# A nanobody on the strands and loops of ribosome hibernation promoting factor

An aspartate presents its negative charge from a β-strand of the target, ribosome hibernation promoting factor from Candidatus Marinimicrobia. Around it lie more strand residues and a short proline-glycine loop, and this surface faces the binder, a 121-residue nanobody. All structures and changes in binding described here come from computer prediction, with nothing measured at the bench.

Target sequence: MFTGRHIPGPVDRINPITRTEATMRVEITARHLNVSDKMKQYVQDELNRLTKVFERIIDIHVIIEDAEAGQVKTELIVNVPGKTLTVEEKSRELTKAIDQVVGKMVRQLKKYKDKFKE

Starting nanobody: QVQLVESGGGLVQAGGSLRLSCTASGYTFSIYRMAWYRQAPGKERELVAAISNLGGTYYADSVKGRFTISRDNTKNTVSLQMDSLKPEDTAVYYCNANIRRGSDPDYLEFWGQGTQVTVSS

Folding the sequences together gives this model.
């Protein structure tokens, strides 16, 4: 095992979650649990649908965390020009928690969109 | 408790440059979004530029191409490089941050005290 001391290198990258490319920045952070690549892609696809609600989303950050009683806590953080919008849910199933936070965020984005135009 | 400390304002001739800086300090917090707002006398406070915890940026149309927002997450500092300044950029500039402390589920909004930028013709 090559466990070199942390010597200054050209780049120190701290990337706990794979960032998606291209049209909108989505970051997924997993704390104290593993999230498969297939699940990350599912999460990415569900979150990309938020741009259909409000096209000026700056970026999206999802925090997925092991919680008590076998639950998974999912926090969804959406940055828009004028503020940060957040929602969270807990569920025994990650996909259910994701569906719930996406639904809540659609409502918040619609409210923000109305105020942004006015 | 979190505090935002601003610096870099002042008087400058039109066409000149200024660099504003704002540092968030305190214990046990995470910063999600930092921004600069400005307010000229008799006008509403307006968003000038914002930068997210992921590095995404937003600029008001009136400053695009002249202002650059940047962020140093290791120092919790946001900066606004203001080039090609115009008299209409004269305003009090405020640092703004959306911050979450510790394990608190709610984010909080913090504002700096403001720094005067005056651009003379």
């Amino acid at each position: 095992m090559f466990t070199g001391r942390h010597i200054p290198g050209p780049v120190d990258r701290i990337n706990p979650i794979t960032r998606t490319e291209a049209t909108m920045r989505v970051e997924i952070t997993a704390r104290h649990l593993n999230v498969s690549d297939k699940m990350k892609q599912y999460v990415q696809d569900e979150l990309n649908r938020l741009t259909k609600v409000f096209e000026r989303i700056i970026d999206i950050h999802v925090i997925i965390e092991d919680a008590e009683a076998g639950q998974v806590k999912t926090e969804l953080i959406v940055n828009v020009p004028g503020k940060t919008l957040t929602v969270e849910e807990k569920s025994r199933e990650l996909t259910k928690a994701i569906d719930q936070v996406v639904g809540k965020m659609v409502r918040q984005l619609k409210k923000y969109k109305d105020k942004f135009k006015e | 408790q979190v505090q935002l400390v601003e610096s870099g304002g002042g008087l400058v001739q039109a066409g000149g440059s200024l660099r504003l800086s704002c540092t968030a300090s305190g214990y046990t917090f995470s910063i999600y979004r930092m921004a600069w707002y400005r307010q000229a006398p008799g006008k509403e406070r307006e968003l000038v530029a914002a930068i997210s915890n992921l590095g995404g940026t937003y600029y008001a149309d009136s400053v695009k191409g002249r202002f650059t927002i940047s962020r140093d997450n290791t120092k919790n500092t946001v900066s606004l490089q203001m080039d090609s300044l115009k008299p209409e950029d004269t305003a009090v500039y405020y640092c703004n941050a959306n911050i979450r402390r510790g394990s608190d589920p709610d984010y909080l909004e913090f504002w700096g005290q403001g720094t005067q930028v005056t651009v003379s013709s």

Numbering runs sequentially along each chain and follows no antibody scheme. The aspartate is target D59, and the binder's CDR2 gathers around it through S52, L54 and G56, while binder N53 hydrogen bonds to target H61 and N79. Binder L47 and Y58 rest against the target's loop at P81, and binder R33 lies along G82 and K83. Binder Y32, N98 and Y107 meet target T84, and binder R100 forms a salt bridge with target E75.

Each trial makes a substitution in the running best, which is at first the starting nanobody.

## The surfaces around target T84 and D59

Trial 1 assesses Y to R at position 107, in CDR3, and the binder is predicted to underperform the running best. The tyrosine lies against target T84 and hydrogen bonds to its backbone. With arginine, the complex is too uncertain for contacts to be read. A flexible, positive side chain may be a poor match for a small neutral threonine with target K83 next door.

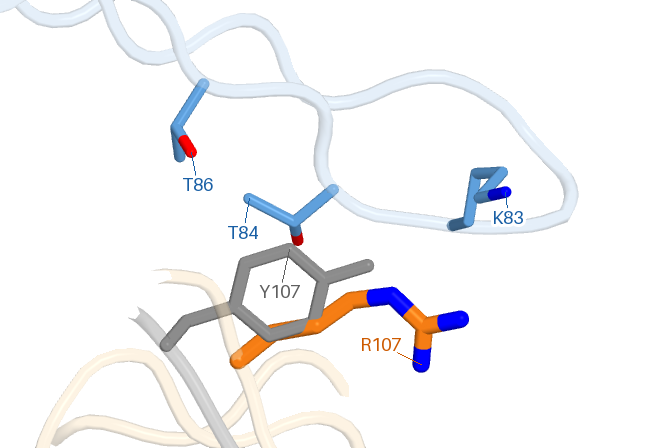
Y to R at binder position 107 near target K83, T84 and T86, with the old side chain in gray, the new one in orange and target residues in blue. Each close-up shows one of several predicted models, with close polar atoms joined by dashes; the discussion ignores those that don't recur across predictions.

In trial 2, predicted binding under S to D at position 52 is severely impaired. The serine, in CDR2, hydrogen bonds to target D59 and touches N79, whereas the variant finds no reliable placement. Aspartate probably fails to suit the spot because it replaces a hydroxyl donor with a negative charge facing another negative charge.

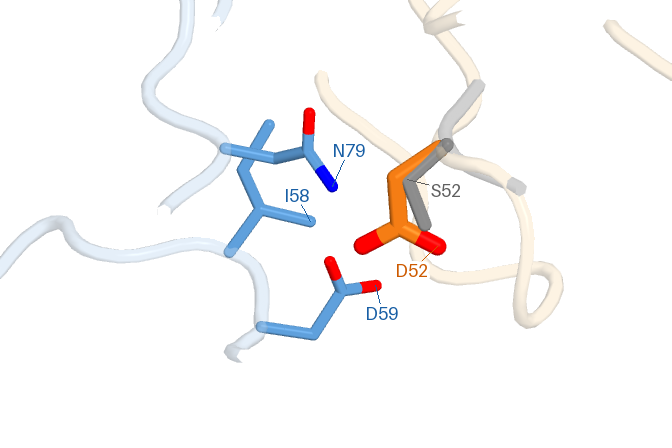
S to D at binder position 52, with the variant laid onto the earlier design's pose beside target I58, D59 and N79.

Following N to T at position 98 in trial 3, the binder is expected to hold the target more weakly. The CDR3 asparagine sits against target T84, and no dependable arrangement emerges with threonine. Threonine branches close to the backbone and lacks the amide, so either shape or reach could be responsible.

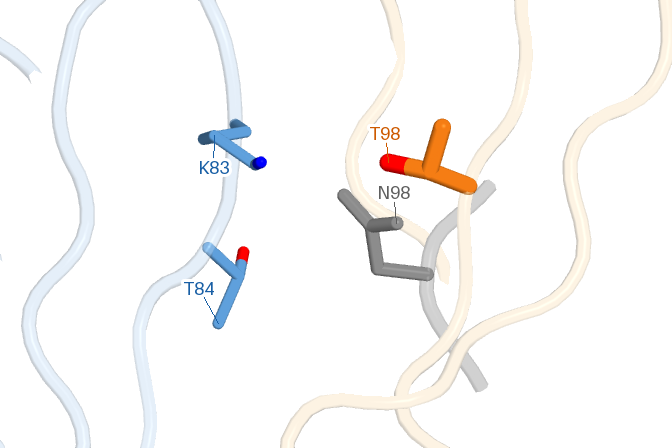
N to T at binder position 98, shown with target K83 and T84.

The computed affinity of trial 4's variant, S to T at position 52, comes out ahead of the running best. Threonine keeps the serine's hydrogen bond to target D59 and its contact with N79, and it now also fits against I58 and D59. The likely benefit is that the extra methyl group fills a little space while the hydroxyl continues to serve the carboxylate. T52 is carried forward.

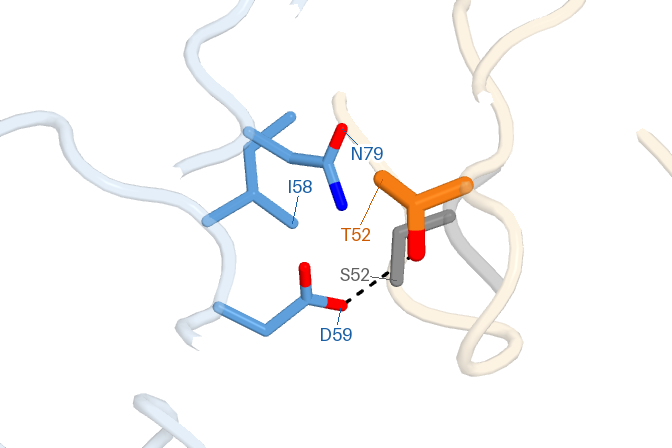
S to T at binder position 52, among target I58, D59 and N79.

Next to this new running best, trial 5's variant, T to E at position 52, is predicted to bind far worse. The threonine's snug contacts with target I58, D59 and N79 give way to an unresolved complex. As with aspartate, repulsion from D59 is a plausible cause, and the longer acid also needs more room.

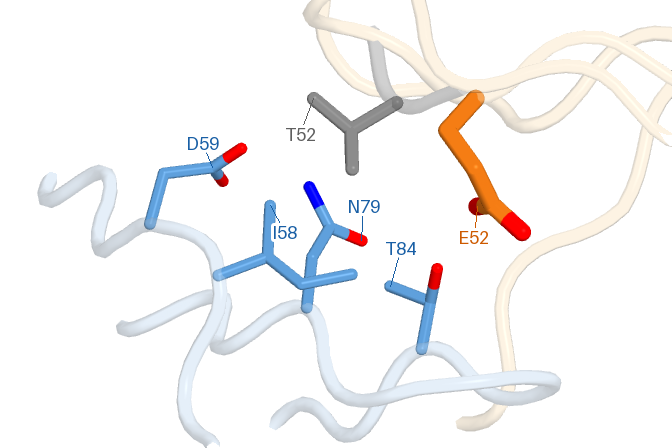
T to E at binder position 52, with target I58, D59, N79 and T84.

Modelled affinity after L to S at position 54, in trial 6, is sharply reduced. The CDR2 leucine lies across target E27, D59 and H61, and its backbone hydrogen bonds to R25. The serine variant cannot be placed with any certainty. Even charged and polar residues offer carbon surfaces to lean on, and serine is probably too small to cover them.

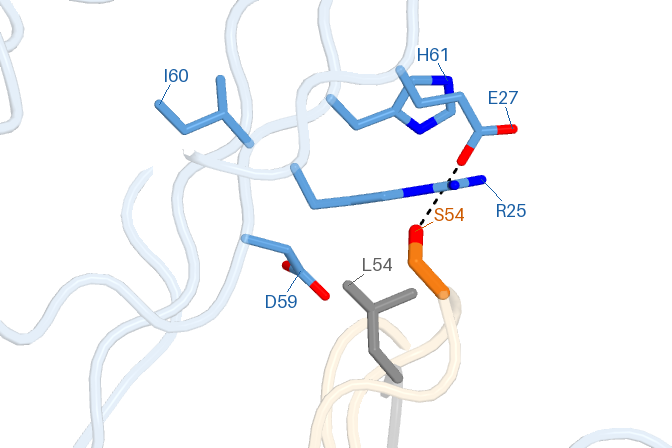
L to S at binder position 54, facing target R25, E27, D59, I60 and H61.

Trial 7 assesses Y to F at position 32, in CDR1, and the binder falls far short of the running best in the prediction. The tyrosine rests on target T84, while the phenylalanine variant yields no trustworthy complex. Only a hydroxyl is removed, and it has no identified hydrogen bond to the target, so the contacts do not explain a loss this large.

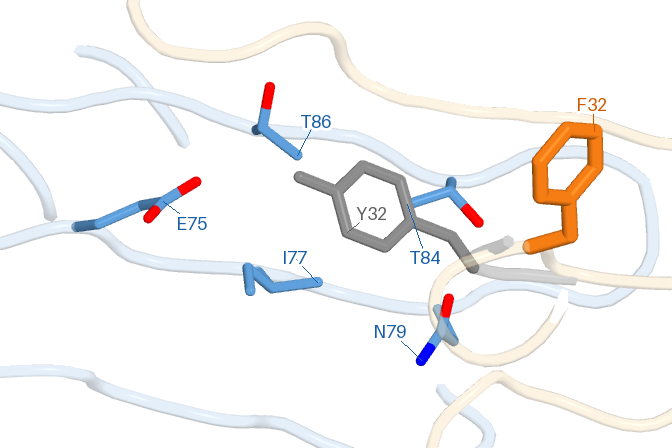
Y to F at binder position 32, with the variant laid onto the earlier design's pose near target E75, I77, N79, T84 and T86.

Computed binding under T to R at position 52, in trial 8, is heavily impaired. A positive charge might seem a natural partner for target D59, yet the threonine's hydrogen bond and close fit are replaced by no settled binding mode. Arginine is probably too long for the space beside target I58 and N79. Taken together, the variants here suggest a need for a small, neutral hydroxyl residue.

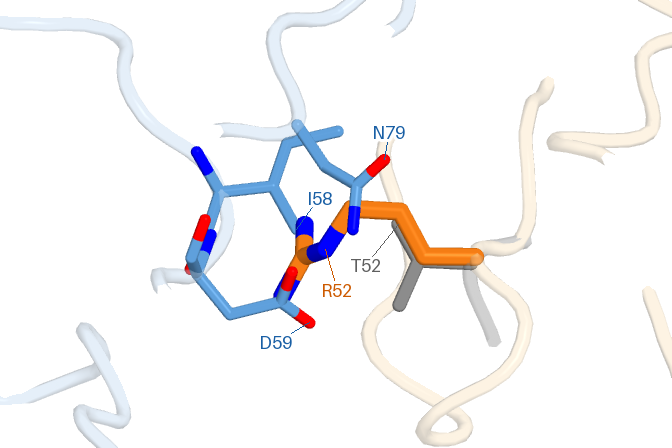
T to R at binder position 52, with the variant laid onto the earlier design's pose beside target I58, D59 and N79.

Following L to Y at position 54 in trial 9, the binder is predicted to bind more weakly. The leucine spans target E27, D59 and H61, and the model is unsure where the tyrosine variant sits. The setback is smaller than with serine, which suggests that bulk is of some use here but that a flat ring fits less well than a branched aliphatic chain.

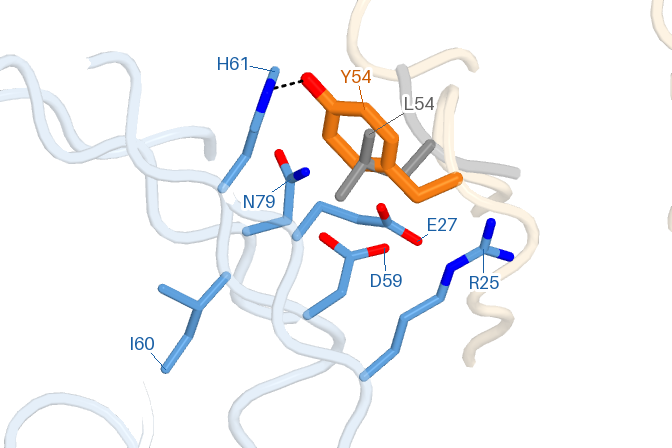
L to Y at binder position 54, with target R25, E27, D59, I60, H61 and N79.

The expected affinity of trial 10's variant, G to A at position 56, comes out behind the running best. The glycine's backbone hydrogen bonds to target D59, and the alanine variant's position on the target is left in doubt. Alanine has the same backbone groups, so its methyl may crowd the site or disfavor a CDR2 turn that glycine adopts easily.

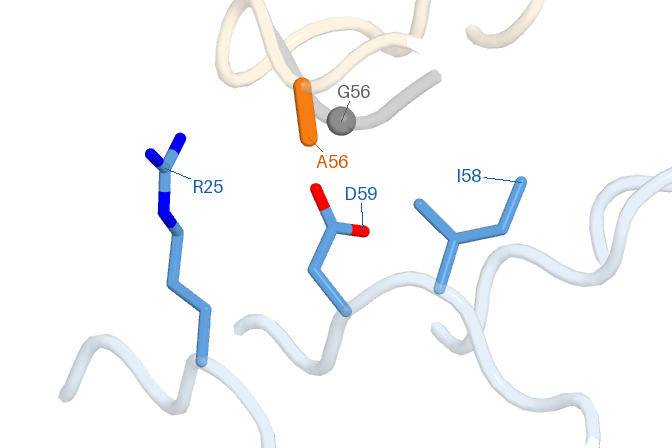
G to A at binder position 56, near target R25, I58 and D59.

## The target's P81 loop and its neighbors

Next to the running best, trial 11's variant, R to L at position 33, is modelled to bind better. The CDR1 arginine hydrogen bonds to the backbone of target P81 and G82 and lies along G82 and K83. Leucine gives up the hydrogen bonds but stays against G82 and K83, and the binder settles into a shifted pose. A neutral, greasy side chain may suit the exposed glycine and the lysine's carbon chain better than a second positive charge does, although the shift makes the cause hard to isolate. L33 joins T52 in the running best.

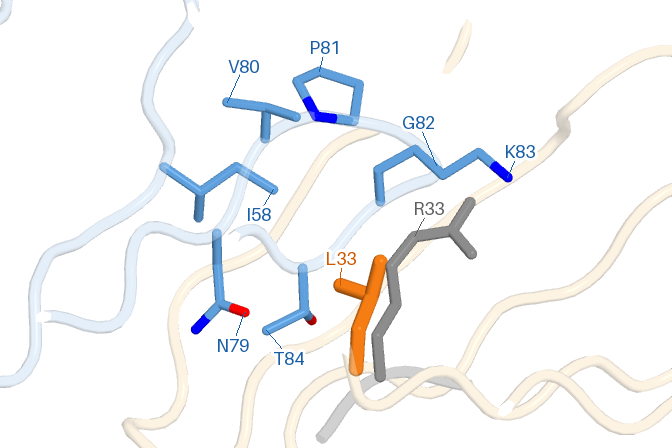
R to L at binder position 33, with target I58, N79, V80, P81, G82, K83 and T84.

Predicted affinity after L to P at position 33, in trial 12, is greatly reduced. Proline still touches target K83 but loses G82, and the binder moves again. Binder A50 gains contact with target P81, and binder N98 and Y107 gain hydrogen bonds to the backbone of target G82 and T84, respectively. Meanwhile binder Y32 leaves target I77 and T84, and binder L54 leaves E27. Proline's short reach and constrained backbone probably disturb the wider fit in a way that the new hydrogen bonds do not repay.

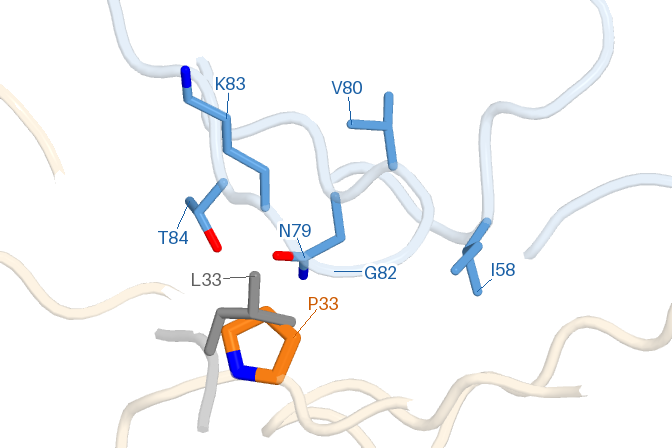
L to P at binder position 33, with target I58, N79, V80, G82, K83 and T84.

Trial 13 assesses L to F at position 54, and the modelled binder underperforms the running best. Phenylalanine keeps the leucine's contacts with target D59 and H61 but misses E27, and binder G56 loses its backbone hydrogen bond to D59. Since both aromatic residues fall behind, ring shape seems a likelier problem than tyrosine's hydroxyl.

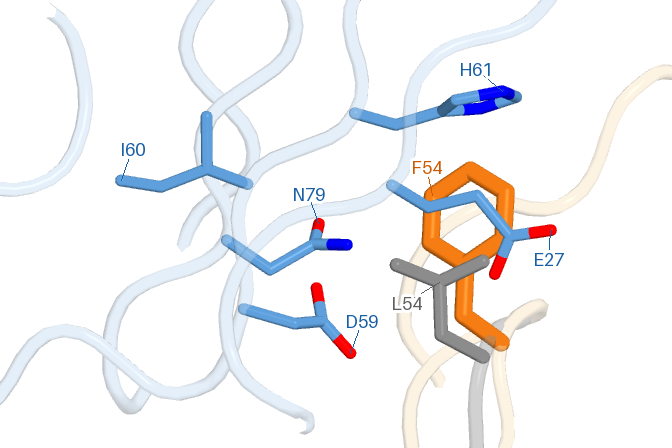
L to F at binder position 54, against target E27, D59, I60, H61 and N79.

## The binder's CDR3

In trial 14, predicted binding under N to Q at position 98 is roughly preserved. In the current pose the asparagine hydrogen bonds to the backbone of target T84. Glutamine leans on K83 instead, and binder G56 again loses its bond to D59, so neither hydrogen bond looks indispensable. Given the earlier threonine result, the position may prefer an amide of either length to a short branched residue. N98 stays.

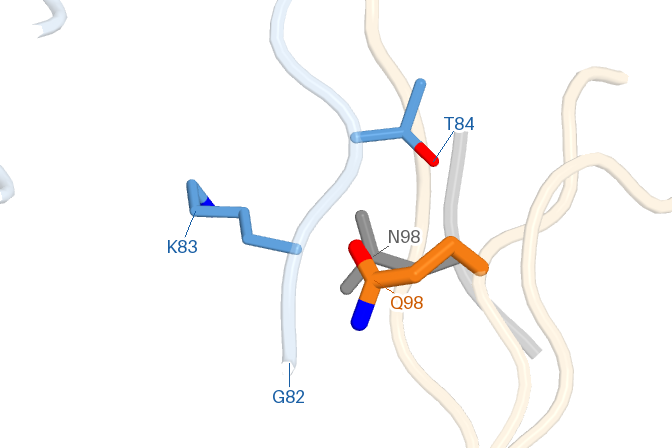
N to Q at binder position 98, beside target G82, K83 and T84.

Following S to N at position 103 in trial 15, the binder is expected to bind about as strongly as before. Neither residue makes a lasting contact with the target, so this exchange of small polar side chains has little to act on. S103 is retained.

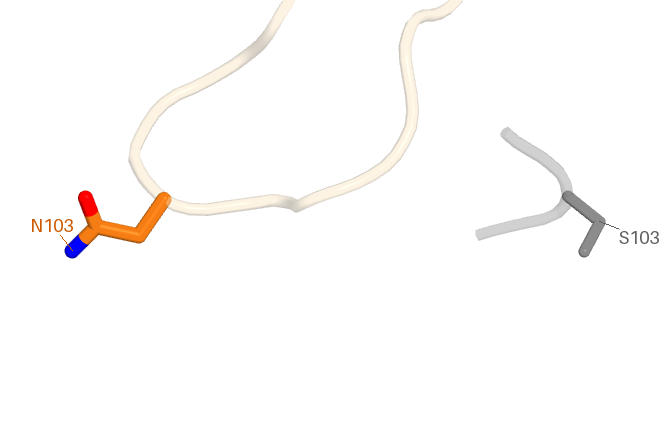
S to N at binder position 103, with the old binder laid onto the new pose and no target residue close enough to draw.

The computed affinity of trial 16's variant, Y to V at position 107, comes out far ahead of the running best. By this stage the tyrosine only grazes target K83, having lost its starting contacts with T84. Valine sits directly against T84, and the pose shifts, with binder L54 leaving target H61 and binder G56 giving up its bond to D59. A compact hydrophobic residue may let CDR3 settle against the strand more easily than the longer tyrosine or arginine, though arginine was tried in an earlier design. V107 is carried forward with L33 and T52.

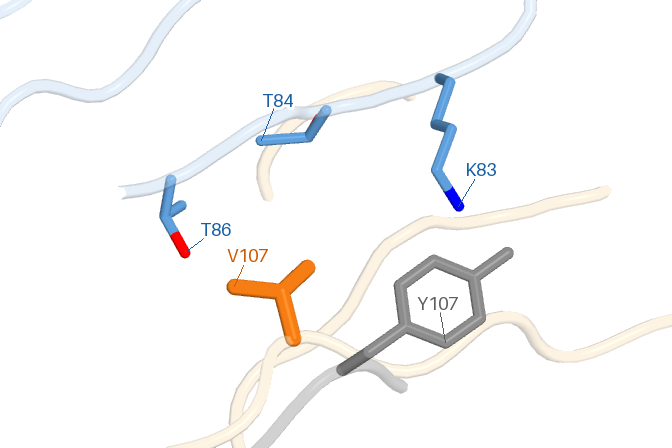
Y to V at binder position 107, with target K83, T84 and T86.

Next to the running best, trial 17's variant, P to I at position 105, is predicted to bind about equally well. The proline has no persistent partner on the target, and isoleucine merely brushes target E88. So light a touch between a hydrocarbon and an acid apparently adds little, and P105 remains.

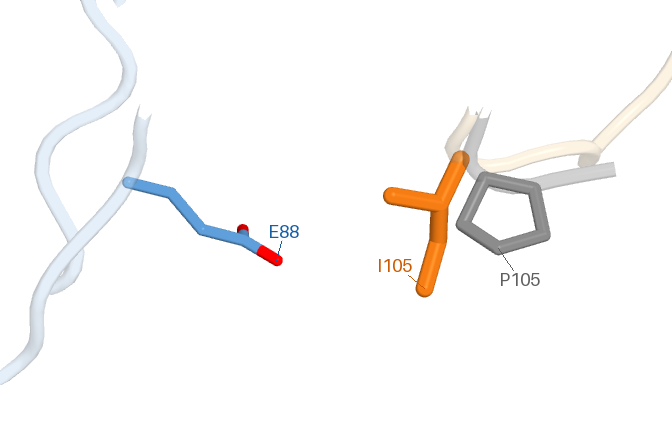
P to I at binder position 105, near target E88.

Expected affinity after D to E at position 106, in trial 18, is essentially unchanged. The substitution keeps the charge and lengthens the side chain, but neither acid engages the target consistently. D106 is kept.

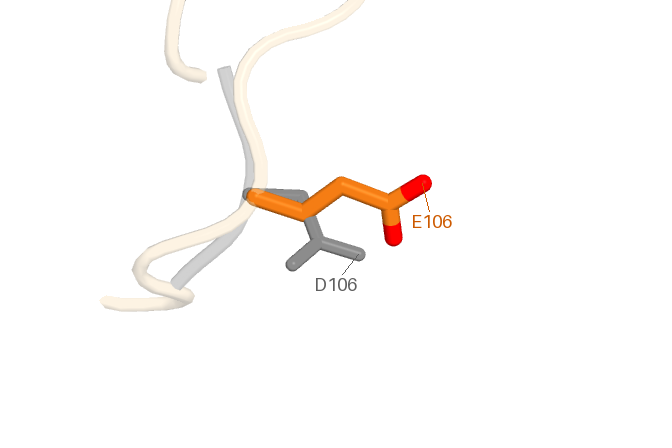
D to E at binder position 106, with no target residue near enough to be shown.

## The whole interface

The best design overall is the one from trial 16, combining R to L at position 33, S to T at position 52 and Y to V at position 107. It is predicted to bind far better than the starting nanobody, and its interface is modelled with confidence.

Final nanobody: QVQLVESGGGLVQAGGSLRLSCTASGYTFSIYLMAWYRQAPGKERELVAAITNLGGTYYADSVKGRFTISRDNTKNTVSLQMDSLKPEDTAVYYCNANIRRGSDPDVLEFWGQGTQVTVSS

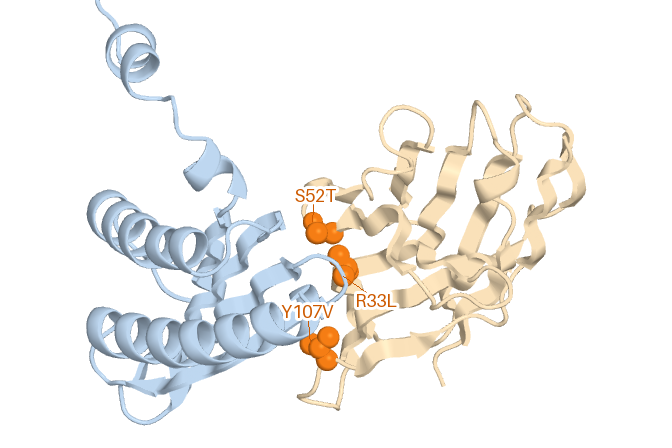
The whole final complex, with the target in pale blue, the binder in pale orange and the side chains that differ from the start as orange spheres.

Around target D59, the predictions favor a small hydroxyl residue at binder position 52, best supplied by threonine, which hydrogen bonds to the aspartate and fits against I58 and N79. They favor leucine at binder position 54, across target E27 and D59, and glycine at position 56.

Along the target's loop and the following strand, they favor neutral aliphatic side chains: leucine at binder position 33 against G82 and K83, and valine at position 107 against T84. Binder position 32 does better with tyrosine, which covers target I77 and T84, and position 98 accepts either amide. Binder N53 bonds to target N79, L47 and Y58 meet P81, and R100 pairs with E75, but these residues are never varied, so their preferences are untested. Binder positions 103, 105 and 106 tolerate the substitutions tried.

The predictions argue against charged side chains at binder position 52, serine or aromatic rings at 54, alanine at 56, phenylalanine at 32, proline at 33, threonine at 98 and arginine at 107. Overall, they favor a close fit of modestly sized, uncharged side chains, even at the cost of some hydrogen bonds to the target's backbone.